# Side-chain choices in a nanobody against a WYL domain-containing protein

The target was a bacterial WYL domain-containing protein: MNPAICQAIRERRILAFTYDGHPRIVEPHCYGLTRTGKEAIRCYQTGGSGVRPDATPWHLMTVSKMIGLQILEDSFSTSRPGYKRGDEHMTTIFEQL

The starting nanobody, numbered sequentially and not by an antibody scheme, was: QVQLQESGGGLVQAGGSLRLSCAASGNTISGLLPGWYRQAPGKEREFVAGIVRRVLLYADSVKGRFTISRDNAKNTVYLQMNSLKPEDTAVYYCAAQNIYDNETYWGQGTQVTVSS

This is the structural model for those sequences.
């Protein structure tokens, strides 16, 4: 459990990292453990690449696969449409919007 | 809106170096997320390098060989490419993106060809 990610969600800060060979600029919404015990972030991608034109910008991304994770000074104001608290893919939630 | 123009491509032998430049006009790039992408024949466009505020991001295949930088006074982004390999052959595109939405401005591309 990374307390800095929890703080970033509480403060609504933007995250930046490389994931599956793509730069990702995301709004983190929920941080927790999946059923397989992996730490993951439910996030909405606003920049970078790797989102197909006809695909949702919502991701469930494994923290251990994030390369060069940085918490930016930039922030966002509100959760994105379609966000639901209590992410059903997580067995434990460390922080959420 | 911003317009992007790449330069510095060409033919180079394996092991050589090239420096790509991307000049922006119509607006500044200082508030945007500049980056470089490339597309080889028959392949999808792939990320090469990007700048997110003060953080530099690189694709694994170019880490240690390529360096991205920018000069805000010249409204220009650079890609220094060292130790070039034939698999680096591609059209290289400059891109700039807003941090809060998925709008991306693209340059026209510049060809880089690395021969053995």
């Amino acid at each position: 459990m990374n307390p800095a990610i929890c703080q970033a969600i509480r403060e609504r800060r933007i995250l930046a990292f490389t994931y599956d060979g793509h730069p990702r600029i995301v709004e983190p919404h929920c941080y927790g453990l999946t059923r397989t015990g992996k730490e993951a972030i439910r996030c909405y991608q606003t920049g970078g690449s790797g989102v197909r034109p006809d695909a949702t910008p919502w991701h469930l991304m494994t923290v251990s696969k994030m390369i060069g994770l940085q918490i930016l000074e930039d922030s966002f104001s509100t959760s994105r449409p379609g966000y639901k608290r209590g992410d059903e893919h997580m067995t434990t939630i460390f922080e959420q919007l | 809106q911003v317009q992007l123009q790449e330069s510095g491509g060409g033919l180079v032998q394996a092991g050589g170096s090239l420096r790509l430049s991307c000049a922006a006009s119509g607006n500044t790039i200082s508030g945007l997320l500049p980056g470089w992408y490339r597309q080889a024949p028959g392949k999808e466009r792939e990320f090469v390098a990007g700048i997110v505020r003060r953080v530099l991001l690189y694709a694994d295949s170019v880490k240690g060989r390529f360096t991205i930088s920018r000069d805000n006074a010249k409204n220009t982004v650079y890609l220094q490419m060292n130790s070039l390999k034939p698999e680096d052959t591609a059209v290289y595109y400059c891109a700039a993106q807003n941090i809060y939405d998925n709008e991306t401005y693209w340059g026209q591309g510049t060809q880089v060809t690395v021969s053995s």

Nothing here was measured: every structure and every effect on binding is a computed prediction.

## The binder's loops near target D74 and T46

The R53->A + Y100->Q variant showed poorer predicted binding than the starting design and was dropped. Binder R53, in CDR2, had formed a salt bridge with target D74, while Y100, in CDR3, had rested against target I14 and hydrogen-bonded to the backbone of target S75. Alanine offers no charge and glutamine no aromatic face, and the variant could not be placed reliably on the target. Either replacement may have been responsible.

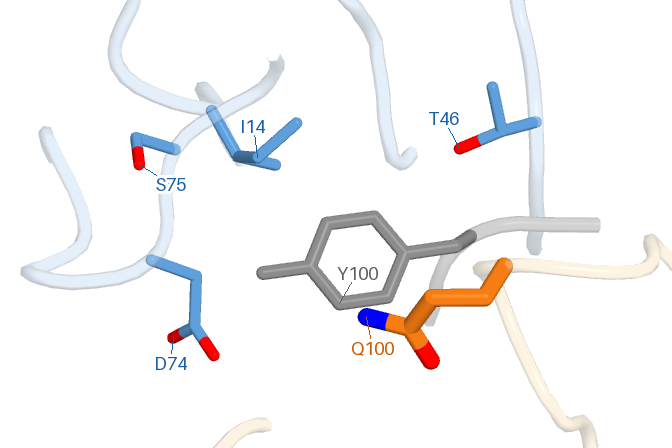
Y100->Q laid onto the earlier pose, with the old side chain in gray, the new one in orange, and target I14, T46, D74 and S75 in blue. These views use one predicted model apiece and draw its polar contacts as dashes; the discussion ignores those that don't recur across predictions.

Predicted binding strength for the N102->H variant seemed level with the starting design, which was retained. In CDR3, N102 had only grazed target T46, G47 and G48. The larger histidine settled against target T46, but binder I99 lost its backbone hydrogen bond to that residue, and binder V52 left target L72. The gain and losses may have cancelled.

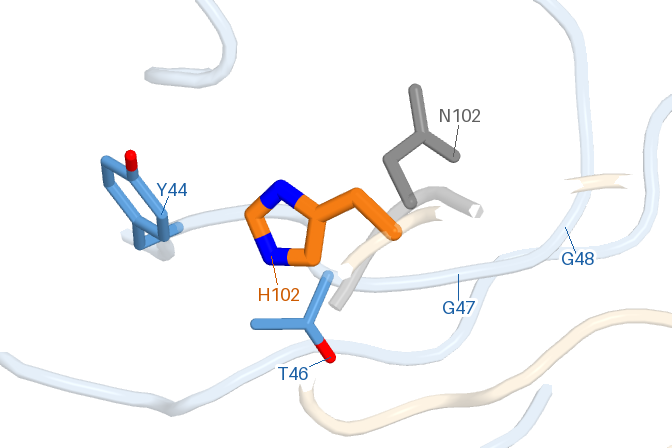
N102->H beside target Y44, T46, G47 and G48.

## The strand surface around target P23 and I25

The binder with L33->F was a stronger predicted hit than the starting design and became the best design so far. In CDR1, leucine had lain against target I25, whereas phenylalanine covered both target P23 and I25. Spreading a broad ring over these nonpolar side chains probably outweighed the packing lost elsewhere, including that of binder V52 with target A16 and L72.

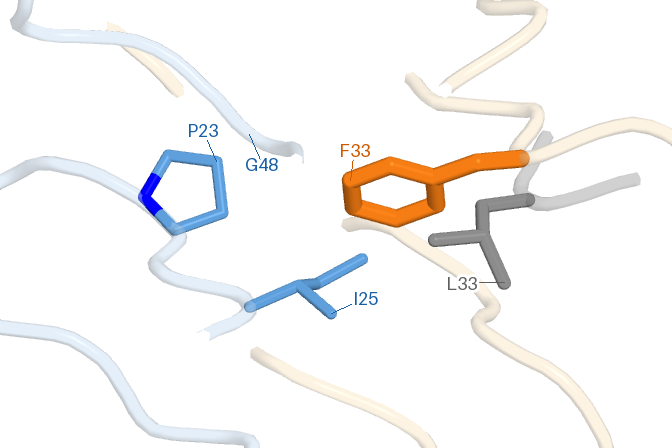
L33->F with target P23, I25 and G48.

The F33->H variant showed far poorer predicted binding, so F33 stayed. Where phenylalanine had covered target P23 and I25, histidine left the binder without a dependable pose. Histidine is also a flat ring, but its nitrogens need water or hydrogen-bond partners, which this greasy patch presumably could not supply.

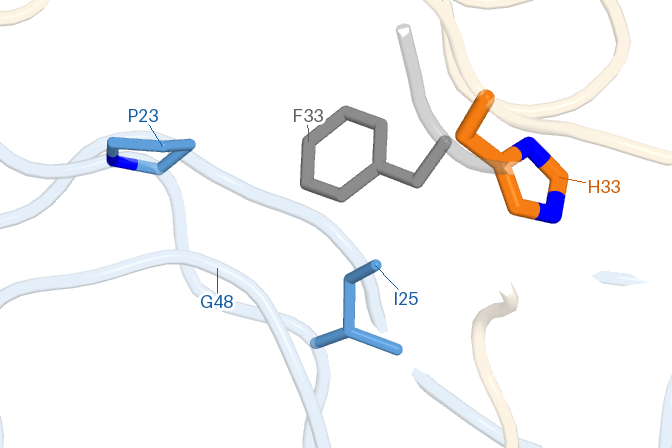
F33->H with target P23, I25 and G48.

Modelled binding strength for the V52->D + Y58->K variant seemed level with the best design so far, and neither CDR2 replacement was kept. Aspartate met target I25 as valine had, and lysine, like tyrosine, merely brushed target T18. The binder shifted, gaining a hydrogen bond from framework Y37 to target S49 and losing the one from Q97 to the backbone of target G48. That adjustment may have helped accommodate the new charges.

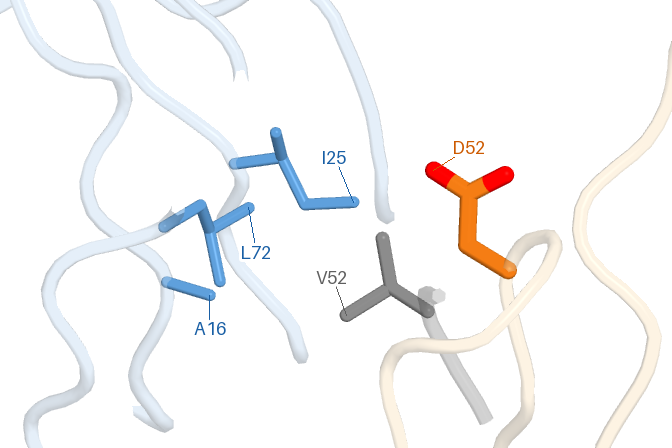
V52->D near target A16, I25 and L72.

The binder with F33->V was predicted to be a comparable hit to the best design so far, which kept F33. Valine sat against target G48 instead of P23 and I25. In the shifted pose, binder V52 reached target P23 and framework F47 reached target T18 and G21, although the salt bridge from R53 to target D74 broke. A ring at position 33 thus seemed dispensable when other nonpolar groups could compensate.

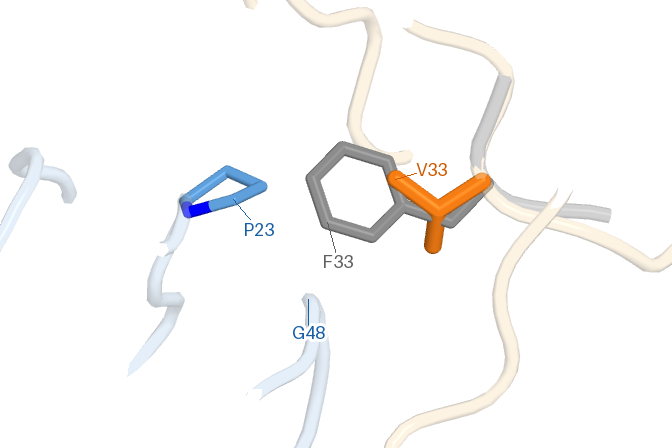
F33->V near target P23 and G48, with the old binder laid onto the new pose.

The L57->K variant showed much poorer computed binding and was discarded. L57, in CDR2, had nestled against target F17 and P23, and with lysine no trustworthy pose emerged. The likely reason was the cost of stripping water from a charged group to put it against a nonpolar surface.

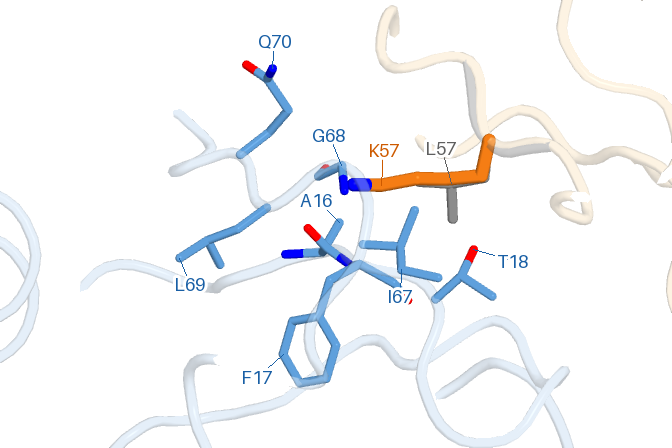
L57->K laid onto the earlier pose, among target residues including A16, F17, T18 and I67.

## CDR2, CDR3 and the target loops around D74 and G48

Predicted binding strength for the R53->E + E103->L variant seemed higher than for the best design so far, and both replacements were carried forward. Binder position 53 exchanged a salt bridge with target D74 for a nearby like charge, while position 103, in CDR3, had no lasting contact before or after. These local contacts did not explain the gain. The pose also moved, however: binder I99 made a backbone-to-backbone hydrogen bond with target G48, binder D60 met target I67, and target D74 had a salt-bridge partner in binder R54.

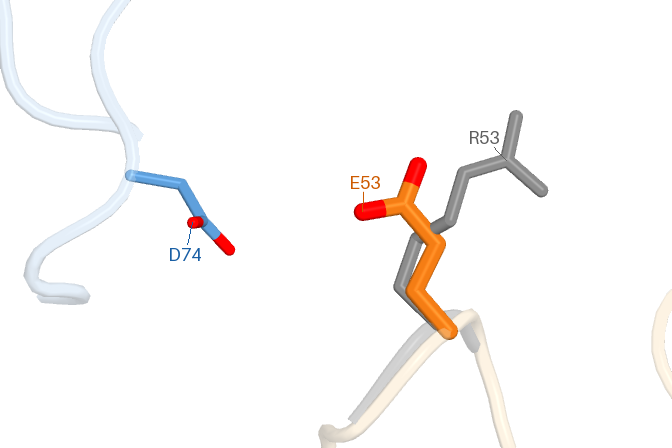
R53->E beside target D74, with the old binder superimposed on the new pose.

The binder with R54->N + N98->Y was modelled as a comparable hit to the best design so far and was not adopted. Asparagine gave up the salt bridge from R54 to target D74, and tyrosine in CDR3 only skimmed target S49. The binder slid, bringing framework F47 against target T18 and I67. The salt bridge appeared replaceable, at least alongside this rearrangement.

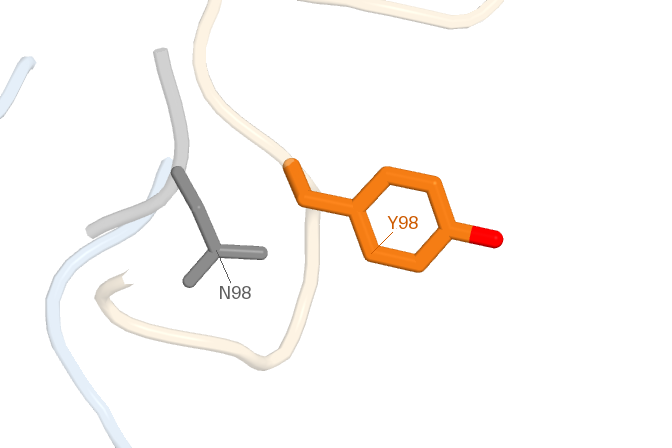
N98->Y with the old binder laid onto the new pose and no target residue near enough to draw.

The L57->P + I99->V variant showed far poorer predicted binding and was rejected. L57 had covered target A16, F17 and P23, and I99 had paired its backbone with that of target G48, G50 and V51. The binder now took a different pose, with P57 on target T18, I67 and G68, and V99 on target I14 and I25. Proline restricts the backbone and valine shortens the side chain, so either could have undermined the earlier fit.

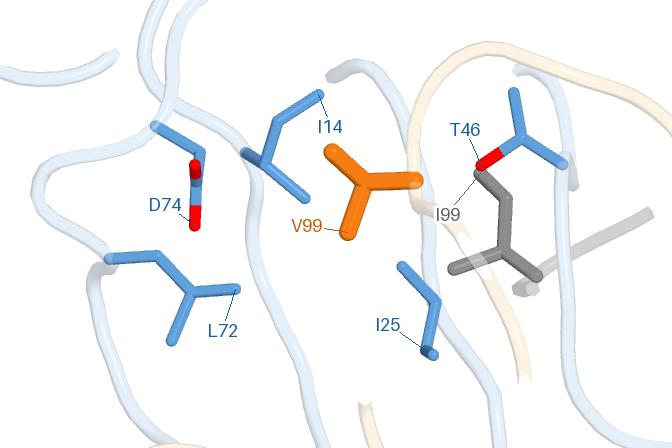
I99->V near target I14, I25 and T46, with the old binder laid onto the new pose.

Computed binding strength for the N98->D + N102->D variant seemed lower than for the best design so far, so both asparagines stayed. The aspartates kept the same partners: position 98 lightly touched target G48 and S49, and position 102 leaned on target P53. Elsewhere, binder F33 lost target P23 while V52 gained target G47. The lost packing, or the added negative charge without a new salt bridge, may have accounted for the decline.

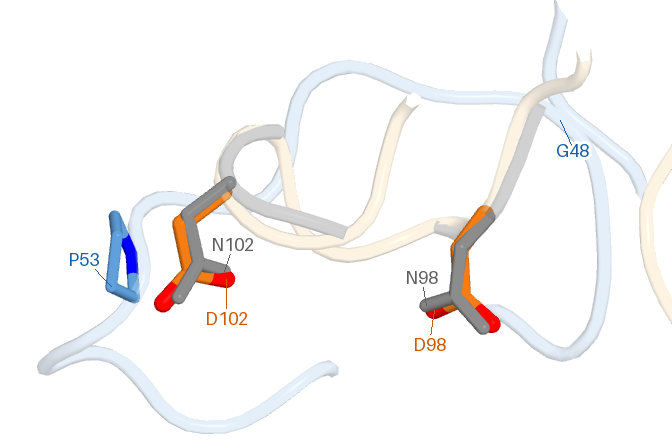
N98->D + N102->D with target G48 and P53.

The binder with Q97->Y was a much weaker predicted hit than the best design so far and was set aside. Q97, in CDR3, had made only glancing contact with target P23, G48 and S49, yet tyrosine there left no credible pose. Light contact need not mean spare room, and a rigid ring may not have fitted where flexible glutamine did.

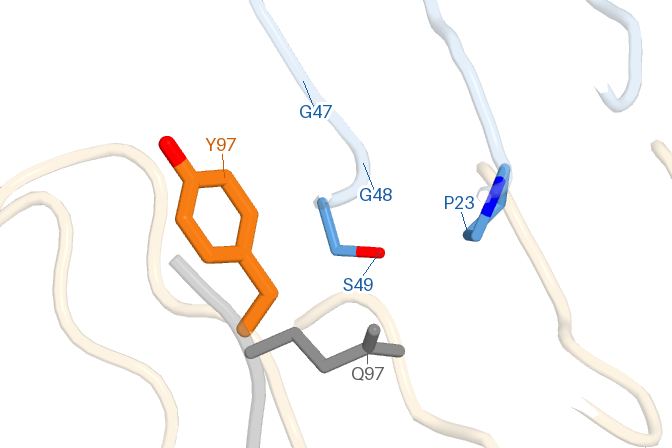
Q97->Y near target P23, G47, G48 and S49.

The L57->N + Q97->W + I99->R variant showed far poorer modelled binding and was not kept. In a different pose, N57 lay on target G68, away from the A16, F17 and P23 patch that leucine had covered. W97 reached target P23 and I25, while R99 left the target's G48 loop and formed a salt bridge with target D74. These attractive-looking contacts apparently did not repay what was lost, though no single replacement could be blamed.

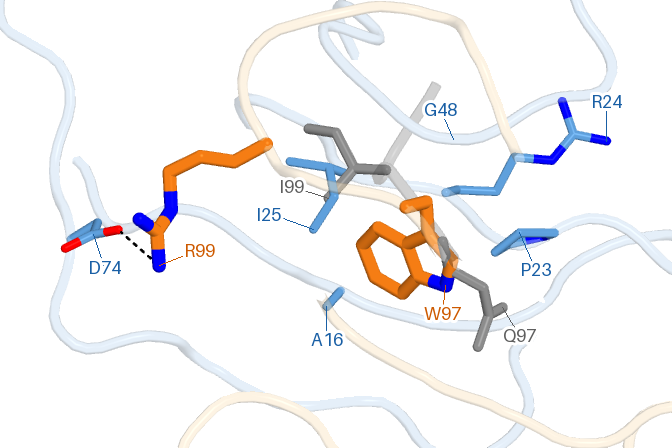
Q97->W + I99->R near target P23, I25, G48 and D74, with the old binder laid onto the new pose.

Predicted binding strength for the P34->N + R54->T variant seemed far higher than for the best design so far, and it took over that role. Position 34, in CDR1, had no persistent target contact in either form, and T54 made none in place of arginine's salt bridge with target D74. The benefit was probably indirect, perhaps through altered loop shape, and could not be assigned to either replacement. As the pose shifted, binder F33 regained target I25, V52 regained target L72, and Y37 again rested on target S49.

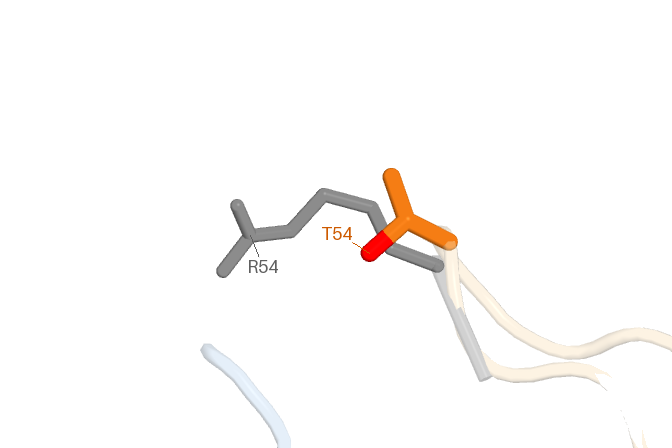
R54->T with the old binder laid onto the new pose and no target residue within drawing range.

## Contacts spanning target F17, T46 and L72

The binder with V55->F + I99->T was predicted to be a far weaker hit than the best design so far and was dropped. F55, in CDR2, kept valine's contacts with target Q70 and L72, and T99 kept isoleucine's packing with target I25 and backbone hydrogen bond to target T46. However, binder F33 lost target I25, and Y100 lost a hydrogen bond to target D74. Extra bulk at 55 or a polar group at 99 may have disturbed the surrounding fit.

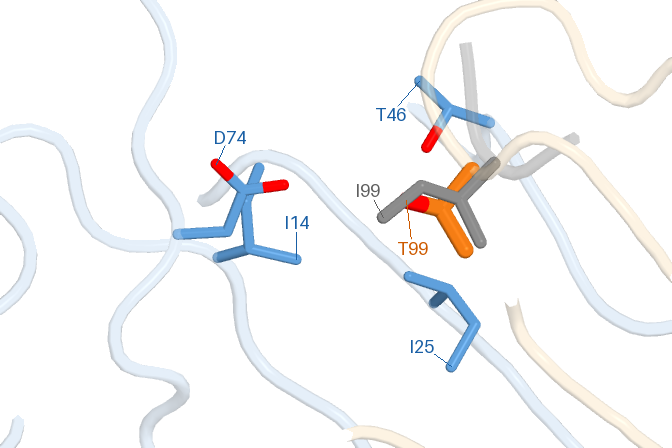
I99->T with target I14, I25, T46 and D74.

The E53->Y + Y58->R + I99->A variant showed much poorer predicted binding and was discarded. E53 had lain against target L72 and E73 and hydrogen-bonded to the backbone of target E73 and D74, which suggests how an acid could suit an acidic loop. Tyrosine simply rested on target D74. Alanine lost isoleucine's hold on target I25 and T46, position 58 still only grazed target T18, and binder Y100 lost its bond to target D74. Losses in both loops plausibly contributed.

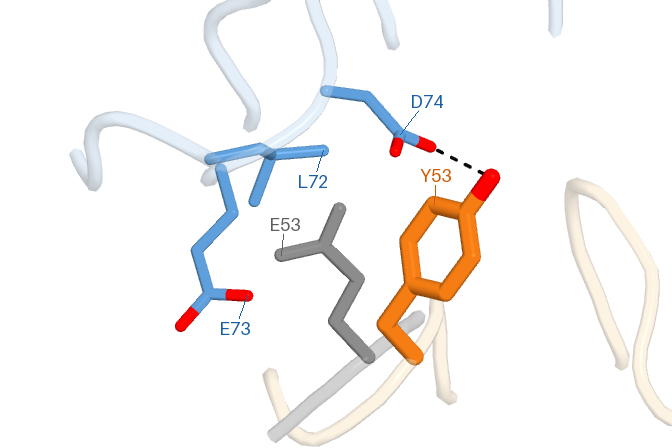
E53->Y beside target L72, E73 and D74.

Computed binding strength for the E53->Q + I99->L variant seemed far lower than for the best design so far, which stood. Glutamine removed the like charge and hydrogen-bonded to target D74, but no longer to that residue's backbone. Leucine still met target I25 but lacked the backbone hydrogen bond to target T46, and binder Y100 again lost its bond to target D74. Even conservative replacements seemed able to upset the geometry here.

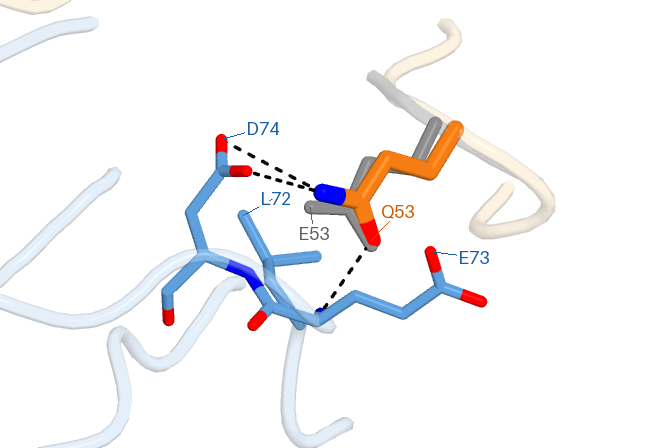
E53->Q beside target L72, E73 and D74.

The binder with L57->F + D101->N + N102->R was a stronger predicted hit than the best design so far, and all three replacements were kept. Phenylalanine extended leucine's coverage of target F17 and P23 to A16 and I25. R102 lay against target T46 and P57, where asparagine had made no stable contact, while position 101 stayed uninvolved. The backbone of binder Y100 gained a hydrogen bond to target R80, although Y37 lost target S49. Broader packing was a likely contributor, but the replacements were not tested separately.

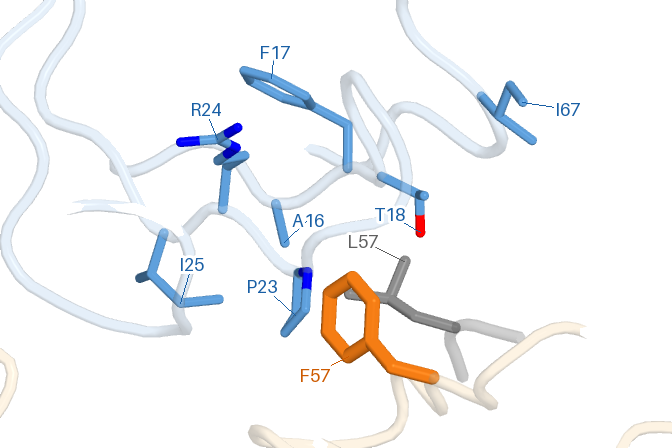
L57->F among target residues including A16, F17, P23 and I25.

## The interface as a whole

The best design overall carried L33->F + P34->N + R53->E + R54->T + L57->F + D101->N + N102->R + E103->L and was predicted to bind far better than the start, with a confidently modelled interface.

Its sequence was: QVQLQESGGGLVQAGGSLRLSCAASGNTISGLFNGWYRQAPGKEREFVAGIVETVLFYADSVKGRFTISRDNAKNTVYLQMNSLKPEDTAVYYCAAQNIYNRLTYWGQGTQVTVSS

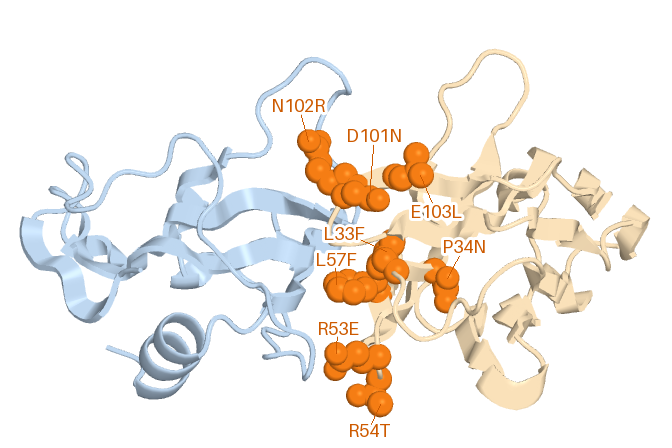
The whole final complex, with the target in pale blue, the binder in pale orange, and side chains that differ from the start as orange spheres.

The predictions favored nonpolar cover for target A16, F17, P23 and I25, supplied by binder F33 and F57 with help from F47 and V52. At position 33, phenylalanine improved on leucine and valine did about as well as phenylalanine. Histidine at 33 and lysine at 57 were each strongly disfavored.

Along the target loop from L72 to D74, they favored binder E53, which hydrogen-bonded to the backbone, with a small neutral residue at 54. Salt bridges from binder 53 or 54 to target D74 were not required. Both preferences came from combined replacements, as did that for asparagine at 34.

Around target T46 to G48, they favored a slim polar Q97, isoleucine at 99 and, as part of a combination, a long arginine at 102, with Y100 retained nearby. The changes to avoid here were a bulky ring at 97 and replacement of I99: every variant that altered I99 was predicted to bind far worse, although each also carried another replacement.